Client: The target is a head decoration protein from Pseudomonadota: MPNVITESRRTAEFLISEANGHRSREEVTVTGGAYTPGTVLGRVTTSGKHTIHDPTAEDGSETAVAVLHAVVDASDGDRRATIIARDAEVNGLALSWFDGATDPQKAAGVADLAAVGIIVR

The starting nanobody, numbered sequentially along its chain, is: QVQLQESGGGLVQPGGSLRLSCIASGRTSSIDLIGWFRQVPGKERTFVSGIMGTNDSTYYVNSVKGRFTISRDRAKNTVYLQMNSLKPEDTAVYYCAAFIFSEYRYYWGQGTQVTVSS

Backbone model:
């Protein structure tokens, strides 16, 4: 069970279950900002890099593909980070969405995640 | 409260087709995503396909793209899954599911068996 912390979310606090042997996880390059565990991520088509899932984007990141496993600060340059990319159940209340995303946009993100095997509940 | 009732399951040979239907009732205007999951005995339910309540955008797991088509009839509060080119690995109980974002909750039907076998 995740430990309660008073100031910030812990690594993988959002994660309810995942495939055996951490097969749900990948190491990827994250770009474009500082993100917390539970941040919903998209993938930029041209670079293959992961960034915040912005439902208004036109670069591929408008499709949610993953959830960030641990804190990463890629605001000053790209960083390697662990993501949950498949075959997992995640706590919807612990997810972080693009600032200003509407409920329909977040629901579309939930559907995107379901299509890669990440079930929000 | 959302209630879901599936129909259309059955036995079909490989390469065959079935059409599943799901009738929704209750707070249907609150449904953000409606579609299907499937479950093989001993395994977790997995997503198959869904359609957004607001704009009819469609979603499919890769293993069914090109073979399954989701659609809806809003007047009848019914969602359909047309399943073509069926394979033995499509054998499962298919559950209609409706997701309400404000509740972070899926509502489920009772399931309909699909068996693809010679």
């Amino acid at each position: 069970m995740p430990n309660v912390i008073t100031e910030s979310r812990r690594t993988a606090e959002f994660l309810i279950s995942e495939a055996n042997g951490h097969r749900s996880r990948e190491e990827v390059t994250v770009t474009g900002g500082a993100y917390t565990p539970g941040t919903v991520l998209g993938r930029v088509t041209t670079s293959g890099k992961h960034t915040i899932h912005d439902p208004t984007a036109e670069d591929g990141s408008e499709t949610a593909v993953a959830v960030l496993h641990a804190v990463v600060d890629a605001s000053d340059g790209d960083r390697r980070a662990t993501i949950i990319a498949r075959d997992a159940e995640v706590n919807g209340l612990a997810l972080s969405w693009f600032d200003g995303a509407t409920d329909p946009q977040k629901a579309a993100g939930v559907a995107d995640l379901a299509a890669v095997g990440i079930i929000v509940r | 409260q959302v209630q879901l009732q599936e129909s259309g399951g059955g036995l079909v040979q490989p390469g065959g087709s079935l059409r599943l239907s799901c009738i929704a009732s209750g707070r249907t205007s609150s449904i953000d995503l409606i579609g299907w999951f499937r479950q093989v005995p001993g395994k977790e339910r997995t997503f198959v396909s869904g359609i957004m309540g607001t704009n009819d955008s469609t979603y499919y797991v890769n293993s069914v793209k090109g073979r399954f088509t989701i659609s809806r009839d809003r007047a009848k509060n019914t969602v359909y899954l047309q399943m073509n080119s069926l394979k033995p690995e499509d054998t499962a109980v298919y559950y209609c599911a409706a997701f309400i974002f404000s509740e972070y909750r899926y509502y489920w039907g009772q399931g309909t068996q699909v068996t693809v076998s010679s």

Consultant: All structures and binding outcomes here are computed, and none has been tested experimentally.

Client: Does predicted binding rise after Y59F + F99Y?

Consultant: No, it stays about flat, so the starting design stands. In the binder's CDR2, Tyr59 lies against target Ala111 and Asp112, while Phe59 meets Ala108 and Ala111. In CDR3, residue 99 rests on target Val110 as either Phe or Tyr. Both rings survive, which may be why removing one hydroxyl and adding another matters little.

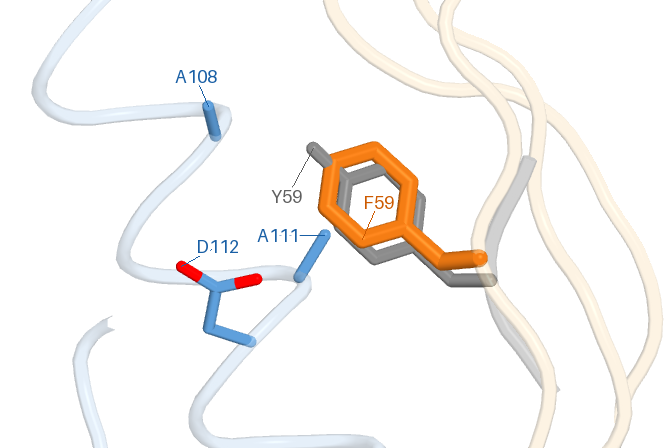
Y59F near target Ala108, Ala111 and Asp112, with the old side chain gray, the new one orange and target residues blue. Each close-up shows one of several predicted models, with close polar atoms joined by dashes; the description keeps to bonds found in a majority of the models.

Client: How would you characterise the impact of Y59S + Y104V on the bound state?

Consultant: It is predicted to be greatly destabilised, with no reliable pose. Besides Tyr59, the binder gives up CDR3's Tyr104, which touches target Gly92, Leu93 and Val120 and hydrogen-bonds to the Gly92 backbone. The short replacements probably cannot cover the same surface, though the two losses cannot be separated.

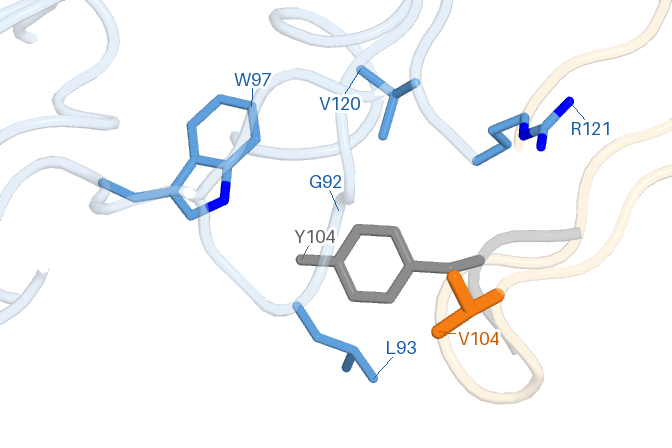
Y104V laid onto the earlier pose, near target Gly92, Leu93, Trp97 and Val120.

Client: Should T54W + F101D be considered a gain-of-binding variant?

Consultant: No, it is predicted to lose heavily, and its placement is uncertain. The binder's Thr54, in CDR2, touches target Pro104, and Phe101, in CDR3, lies across target Asp103, Lys106, Ala107 and Val110. Aspartate would replace a nonpolar ring with a negative charge near Asp103, and tryptophan may be too bulky beside Pro104.

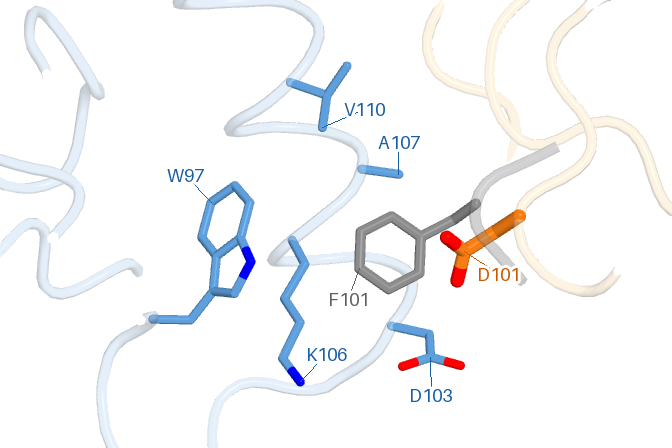
F101D laid onto the earlier pose, near target Asp103, Lys106, Ala107 and Val110.

Client: Is binding expected to rise with M52F?

Consultant: No, it falls sharply, leaving no dependable pose. Met52, in the binder's CDR2, sits against Ala107 and Ala108 of a target helix. Methionine can bend to fit, whereas a broad, rigid ring probably lacks room.

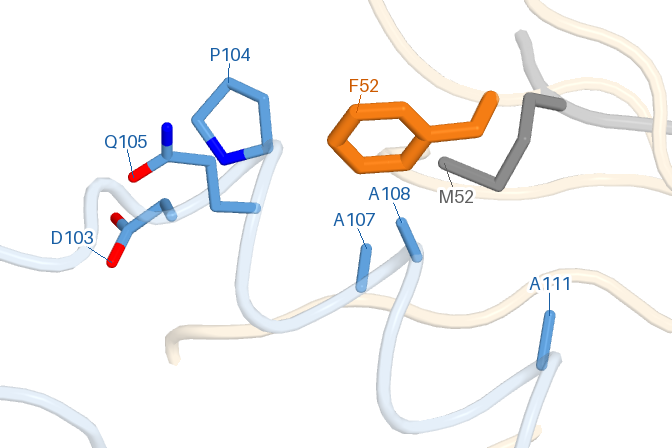
M52F near target Pro104, Ala107, Ala108 and Ala111.

Client: What does F99D + F101L do to the bound state?

Consultant: It strongly destabilises the modelled complex, and no clear arrangement emerges. Both of these binder phenylalanines touch target Val110. Aspartate would be costly to bury against valine, and leucine offers less surface than a ring, but this pair alone cannot show which matters.

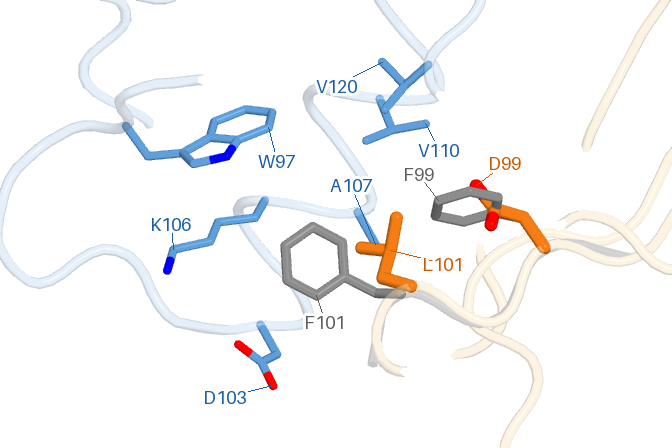
F99D + F101L laid onto the earlier pose, near target Asp103, Lys106, Val110 and Val120.

Client: Does D32Y + L33I count as a gain in binding?

Consultant: No, predicted binding weakens. In the binder's CDR1, Asp32 touches target Ala107, and Tyr32 extends to Asp103 and Pro104 as well. Ile33 keeps the Ala111 contact of Leu33 and adds Val110. However, the binder's Phe101 loses Val110, so the new packing may come at the expense of a better existing fit.

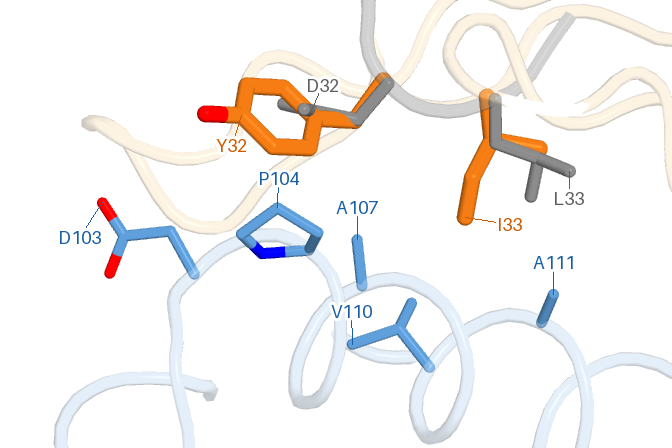
D32Y + L33I near target Asp103, Pro104, Ala107, Val110 and Ala111.

Client: Does computed binding go up after M52W?

Consultant: No, it drops steeply, and the binder has no convincing placement. Tryptophan is larger still than phenylalanine. Together, the two results suggest that the space Met52 fills against target Ala107 and Ala108 is too tight for an aromatic ring.

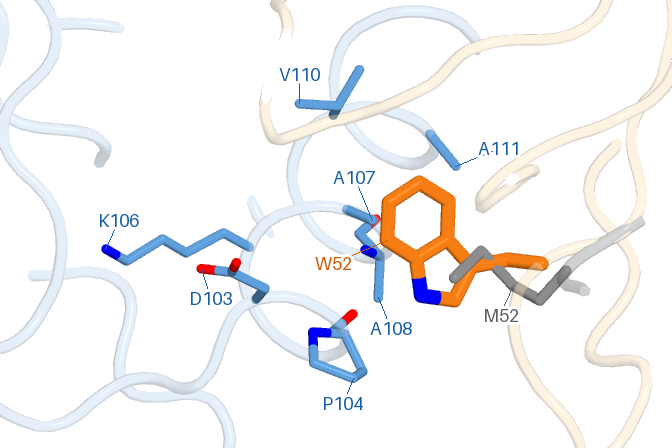
M52W laid onto the earlier pose, near target Pro104, Ala107, Ala108 and Ala111.

Client: How does L33F affect the bound state?

Consultant: The predicted bound state is much less stable. The binder's Phe33 touches target Ala111 just as Leu33 does, so the contacts do not explain the loss. The ring may fit poorly between the target helix and the binder's own loops.

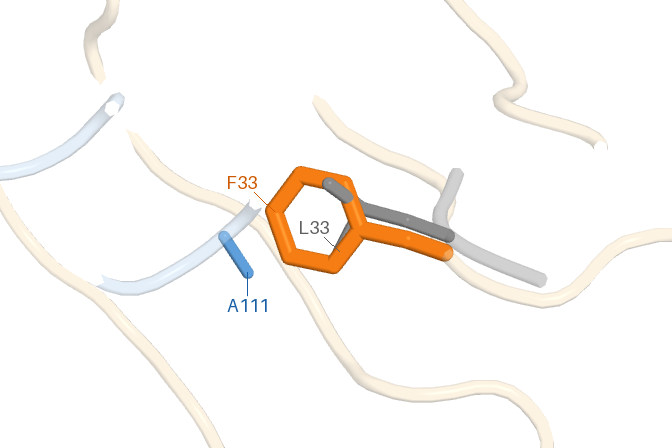
L33F beside target Ala111.

Client: Is L33R + F101W a gain-of-binding variant?

Consultant: No, the predicted loss is large, with no trustworthy pose. Arginine would bring a long, charged side chain to the binder's nonpolar contact with target Ala111. Tryptophan would need more room than Phe101 along target Asp103, Lys106, Ala107 and Val110. Either could be responsible.

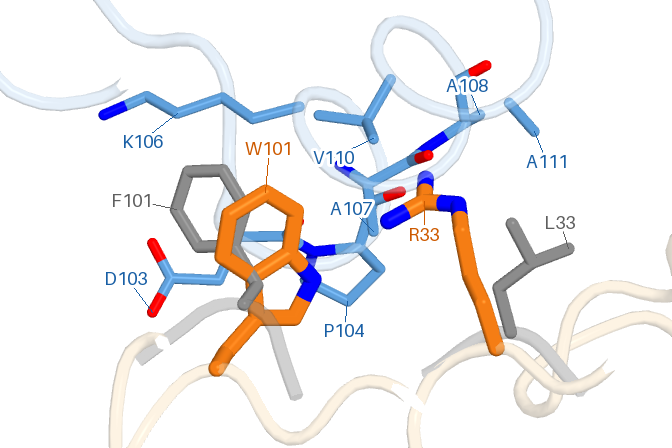
L33R + F101W laid onto the earlier pose, near target Asp103, Lys106, Val110 and Ala111.

Client: Does binding rise after F99K + F101H?

Consultant: No, it is predicted to fall a long way, and the pose is unresolved. The binder's two phenylalanines on target Val110 become a charged chain and a polar ring, which plausibly suit that greasy surface poorly. The starting design remains the best design so far.

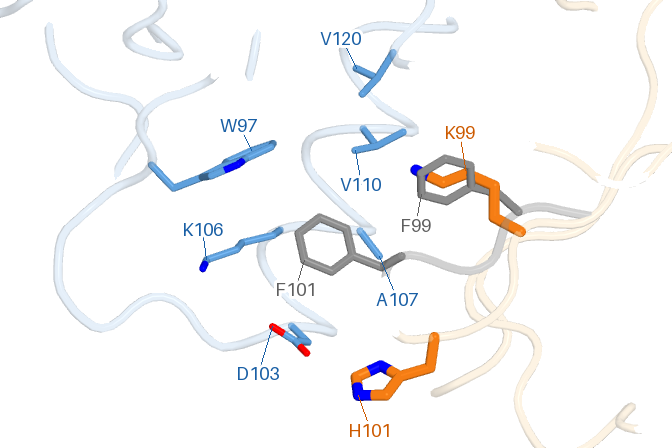
F99K + F101H laid onto the earlier pose, near target Asp103, Lys106, Val110 and Val120.

Client: How would you describe the effect of I34M + M52L on the bound state?

Consultant: It is predicted to be stabilised, and both changes are carried forward. The binder's residue 34, in CDR1, has no consistent target contact before or after. Leu52 keeps target Ala108, but Ala107 slips away from both it and Phe101, so these contacts do not explain the gain. Compact leucine may fit neatly, or Met34 may support the loops from within.

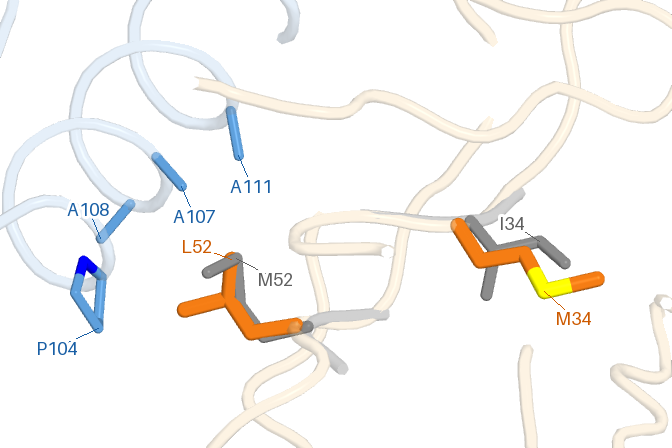
I34M + M52L near target Pro104, Ala107, Ala108 and Ala111.

Client: Should D32T + Y104N be considered a gain in binding?

Consultant: No, predicted binding is far weaker than in the best design so far. The binder's Thr32 only grazes target Ala107, which Asp32 rests against. Tyr104 by now hydrogen-bonds to target Trp97 as well as the Gly92 backbone. Asn104 loses both bonds, along with Leu93 and Val120, and merely touches Gly92. It is probably too short to span this site.

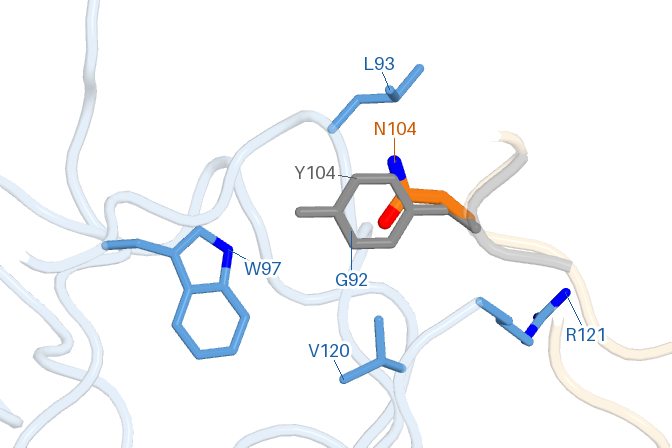
Y104N near target Gly92, Leu93, Trp97 and Val120.

Client: Is binding predicted to rise with G53S + T54S?

Consultant: Yes, it rises, and this becomes the best design so far. In the binder's CDR2, Ser53, like the glycine before it, makes no lasting target contact, and Ser54 brushes target Pro104 more lightly than Thr54. Neighbouring Leu52, however, gains target Ala107. The pair may settle the loop against the helix, though neither serine can be credited alone.

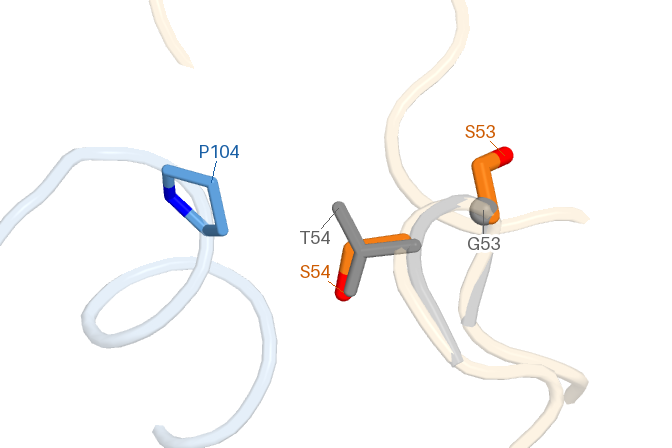
G53S + T54S near target Pro104.

Client: What is the impact of F101E on the bound state?

Consultant: The modelled complex is severely destabilised. The binder's Phe101 now lies against target Trp97, Asp103, Lys106 and Val110. Glu101 keeps only the packing on Lys106 and places its negative charge near Asp103. The pose shifts, and the binder's Tyr104 loses its bond to target Gly92. Repulsion and lost nonpolar surface probably both contribute.

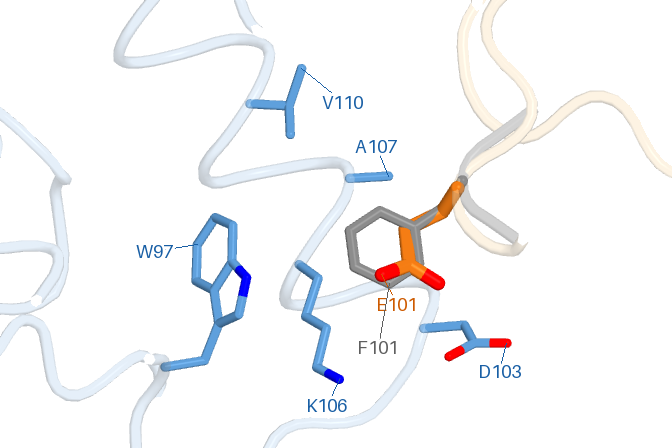
F101E near target Trp97, Asp103, Lys106 and Val110.

Client: Does F99W + Y104F qualify as a gain-of-binding variant?

Consultant: No, it is expected to lose a great deal. The binder's Trp99 adds target Ala107 and Val120 to its Val110 contact, but Phe101 loses Val110. Phe104, lacking a hydroxyl, forms neither of tyrosine's hydrogen bonds and touches only target Leu93. Crowding by tryptophan, the missing hydroxyl or both could account for this.

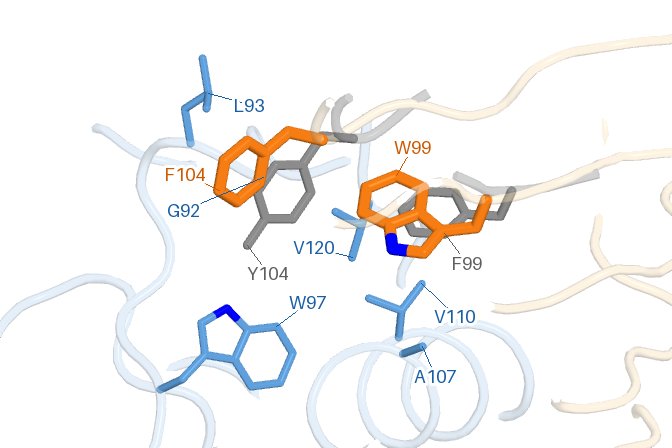
F99W + Y104F near target Gly92, Leu93, Trp97, Val110 and Val120.

Client: Does predicted binding increase after S54V + F99M?

Consultant: No, it falls. The binder's Val54 sits more firmly on target Pro104 than serine does, and Met99 still touches target Val110, so the contacts offer no clear explanation. Flexible methionine may pack less well than a ring, or branched valine may disturb CDR2.

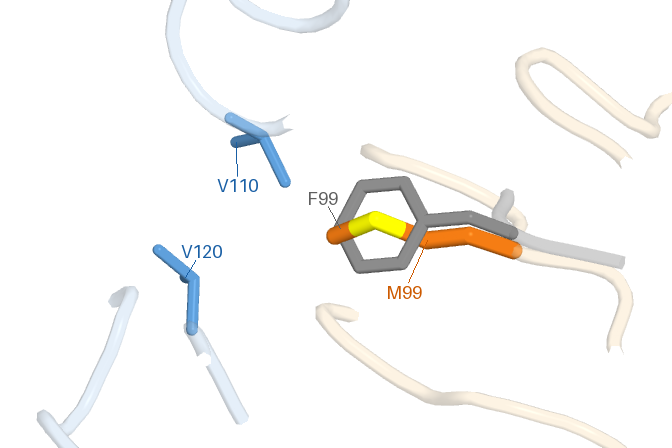
F99M near target Val110 and Val120.

Client: How would you characterise the bound state with Y59T + F101Q?

Consultant: It is predicted to be far less stable, with no credible pose. The binder loses one ring from target Ala111 and Asp112, and another from Trp97, Asp103, Lys106 and Val110. The smaller, polar replacements probably cover these surfaces poorly, though their separate effects are unknown.

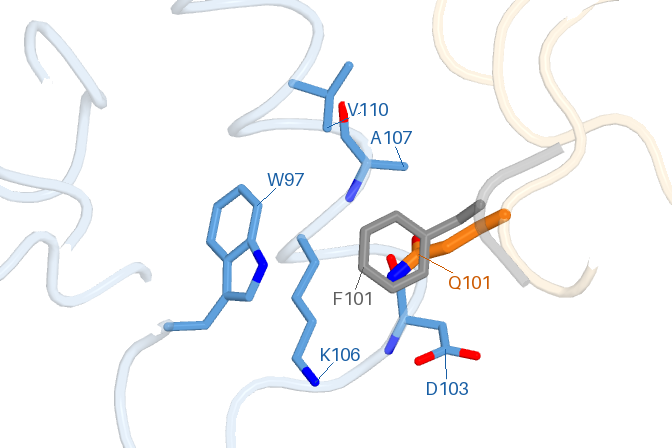
F101Q laid onto the earlier pose, near target Trp97, Asp103, Lys106 and Val110.

Client: Should F101N be considered a gain-of-binding variant?

Consultant: No, it loses much of its predicted binding. The binder's Asn101 only skims target Asp103, Lys106 and Ala107, and the pose moves. Its Tyr59 loses target Asp112, while Tyr104 loses target Val120 and the bond to Gly92. Since asparagine is neutral, charge repulsion seems not to be the only hazard here; nonpolar packing appears to matter too.

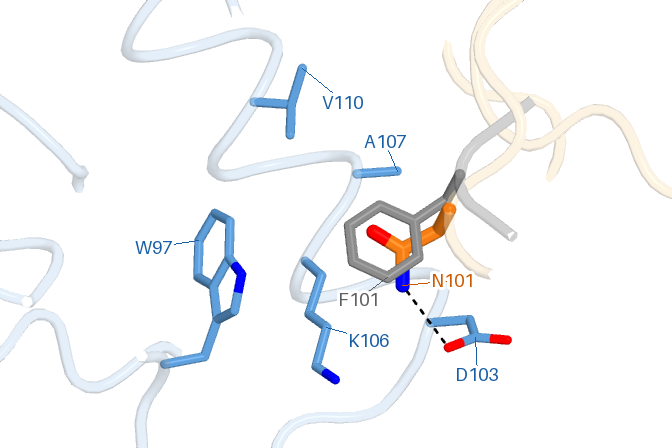
F101N near target Trp97, Asp103, Lys106 and Ala107.

Client: Does computed binding rise after F101L?

Consultant: Yes, it rises, and the change is kept. The binder's Leu101 stays on target Asp103 and Lys106 but gives up Trp97 and Val110, and Tyr104 loses its bond to target Gly92, so the contacts do not explain the gain. Leucine resembles asparagine in size but is nonpolar, and may suit the carbon portions of those charged side chains. This points to aspartate as the problem in F99D + F101L, although that design also differs in CDR1 and CDR2.

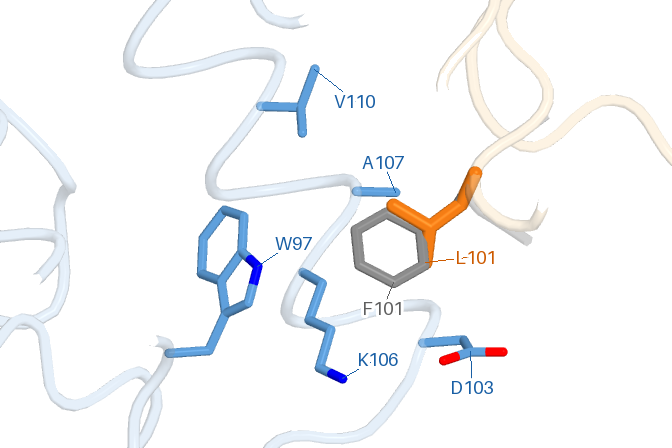
F101L near target Trp97, Asp103, Lys106 and Val110.

Client: Which design is best overall?

Consultant: The one carrying I34M + M52L + G53S + T54S + F101L. Its modelled interface is confident, and it is predicted to bind far better than the start: QVQLQESGGGLVQPGGSLRLSCIASGRTSSIDLMGWFRQVPGKERTFVSGILSSNDSTYYVNSVKGRFTISRDRAKNTVYLQMNSLKPEDTAVYYCAAFILSEYRYYWGQGTQVTVSS

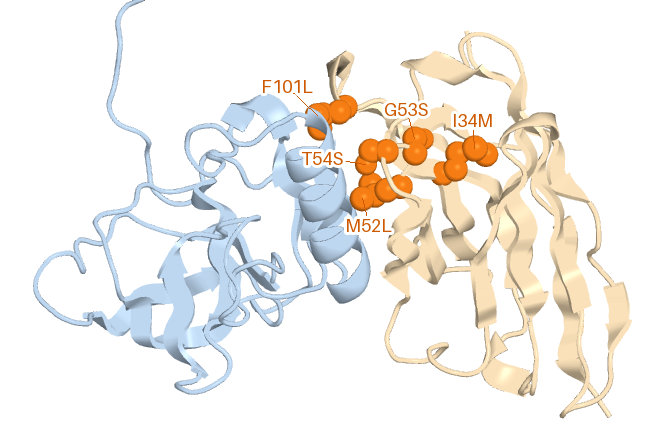
The whole final complex, with the target pale blue, the binder pale orange and side chains that differ from the start as orange spheres.

Client: What does this target want from a binder?

Consultant: The predictions favor closely fitted, mostly nonpolar side chains along its alanine-rich helix. That means binder Leu33 on target Ala111, Leu52 on Ala107 and Ala108, and Leu101 on Asp103 and Lys106, with a small residue such as Ser54 beside Pro104. They favor rings at binder position 59, against Ala111 and Asp112, and 99, against Val110; swapping Phe and Tyr at both together is tolerated.

Binder Tyr104 appears worth keeping for its packing on target Gly92, Leu93 and Val120 and its hydrogen bond to Trp97, though it is only varied alongside other changes. The binder's framework also contributes, with Phe37 on target Ile119 and Phe47 on Ala114 and Ala115, neither of them varied.

The predictions argue against aromatic rings at binder positions 33 and 52, polar or acidic residues at 101, and probably charges at 99. Above all, they favor fit over bulk, since a side chain that touches more of this target does not necessarily make a better design.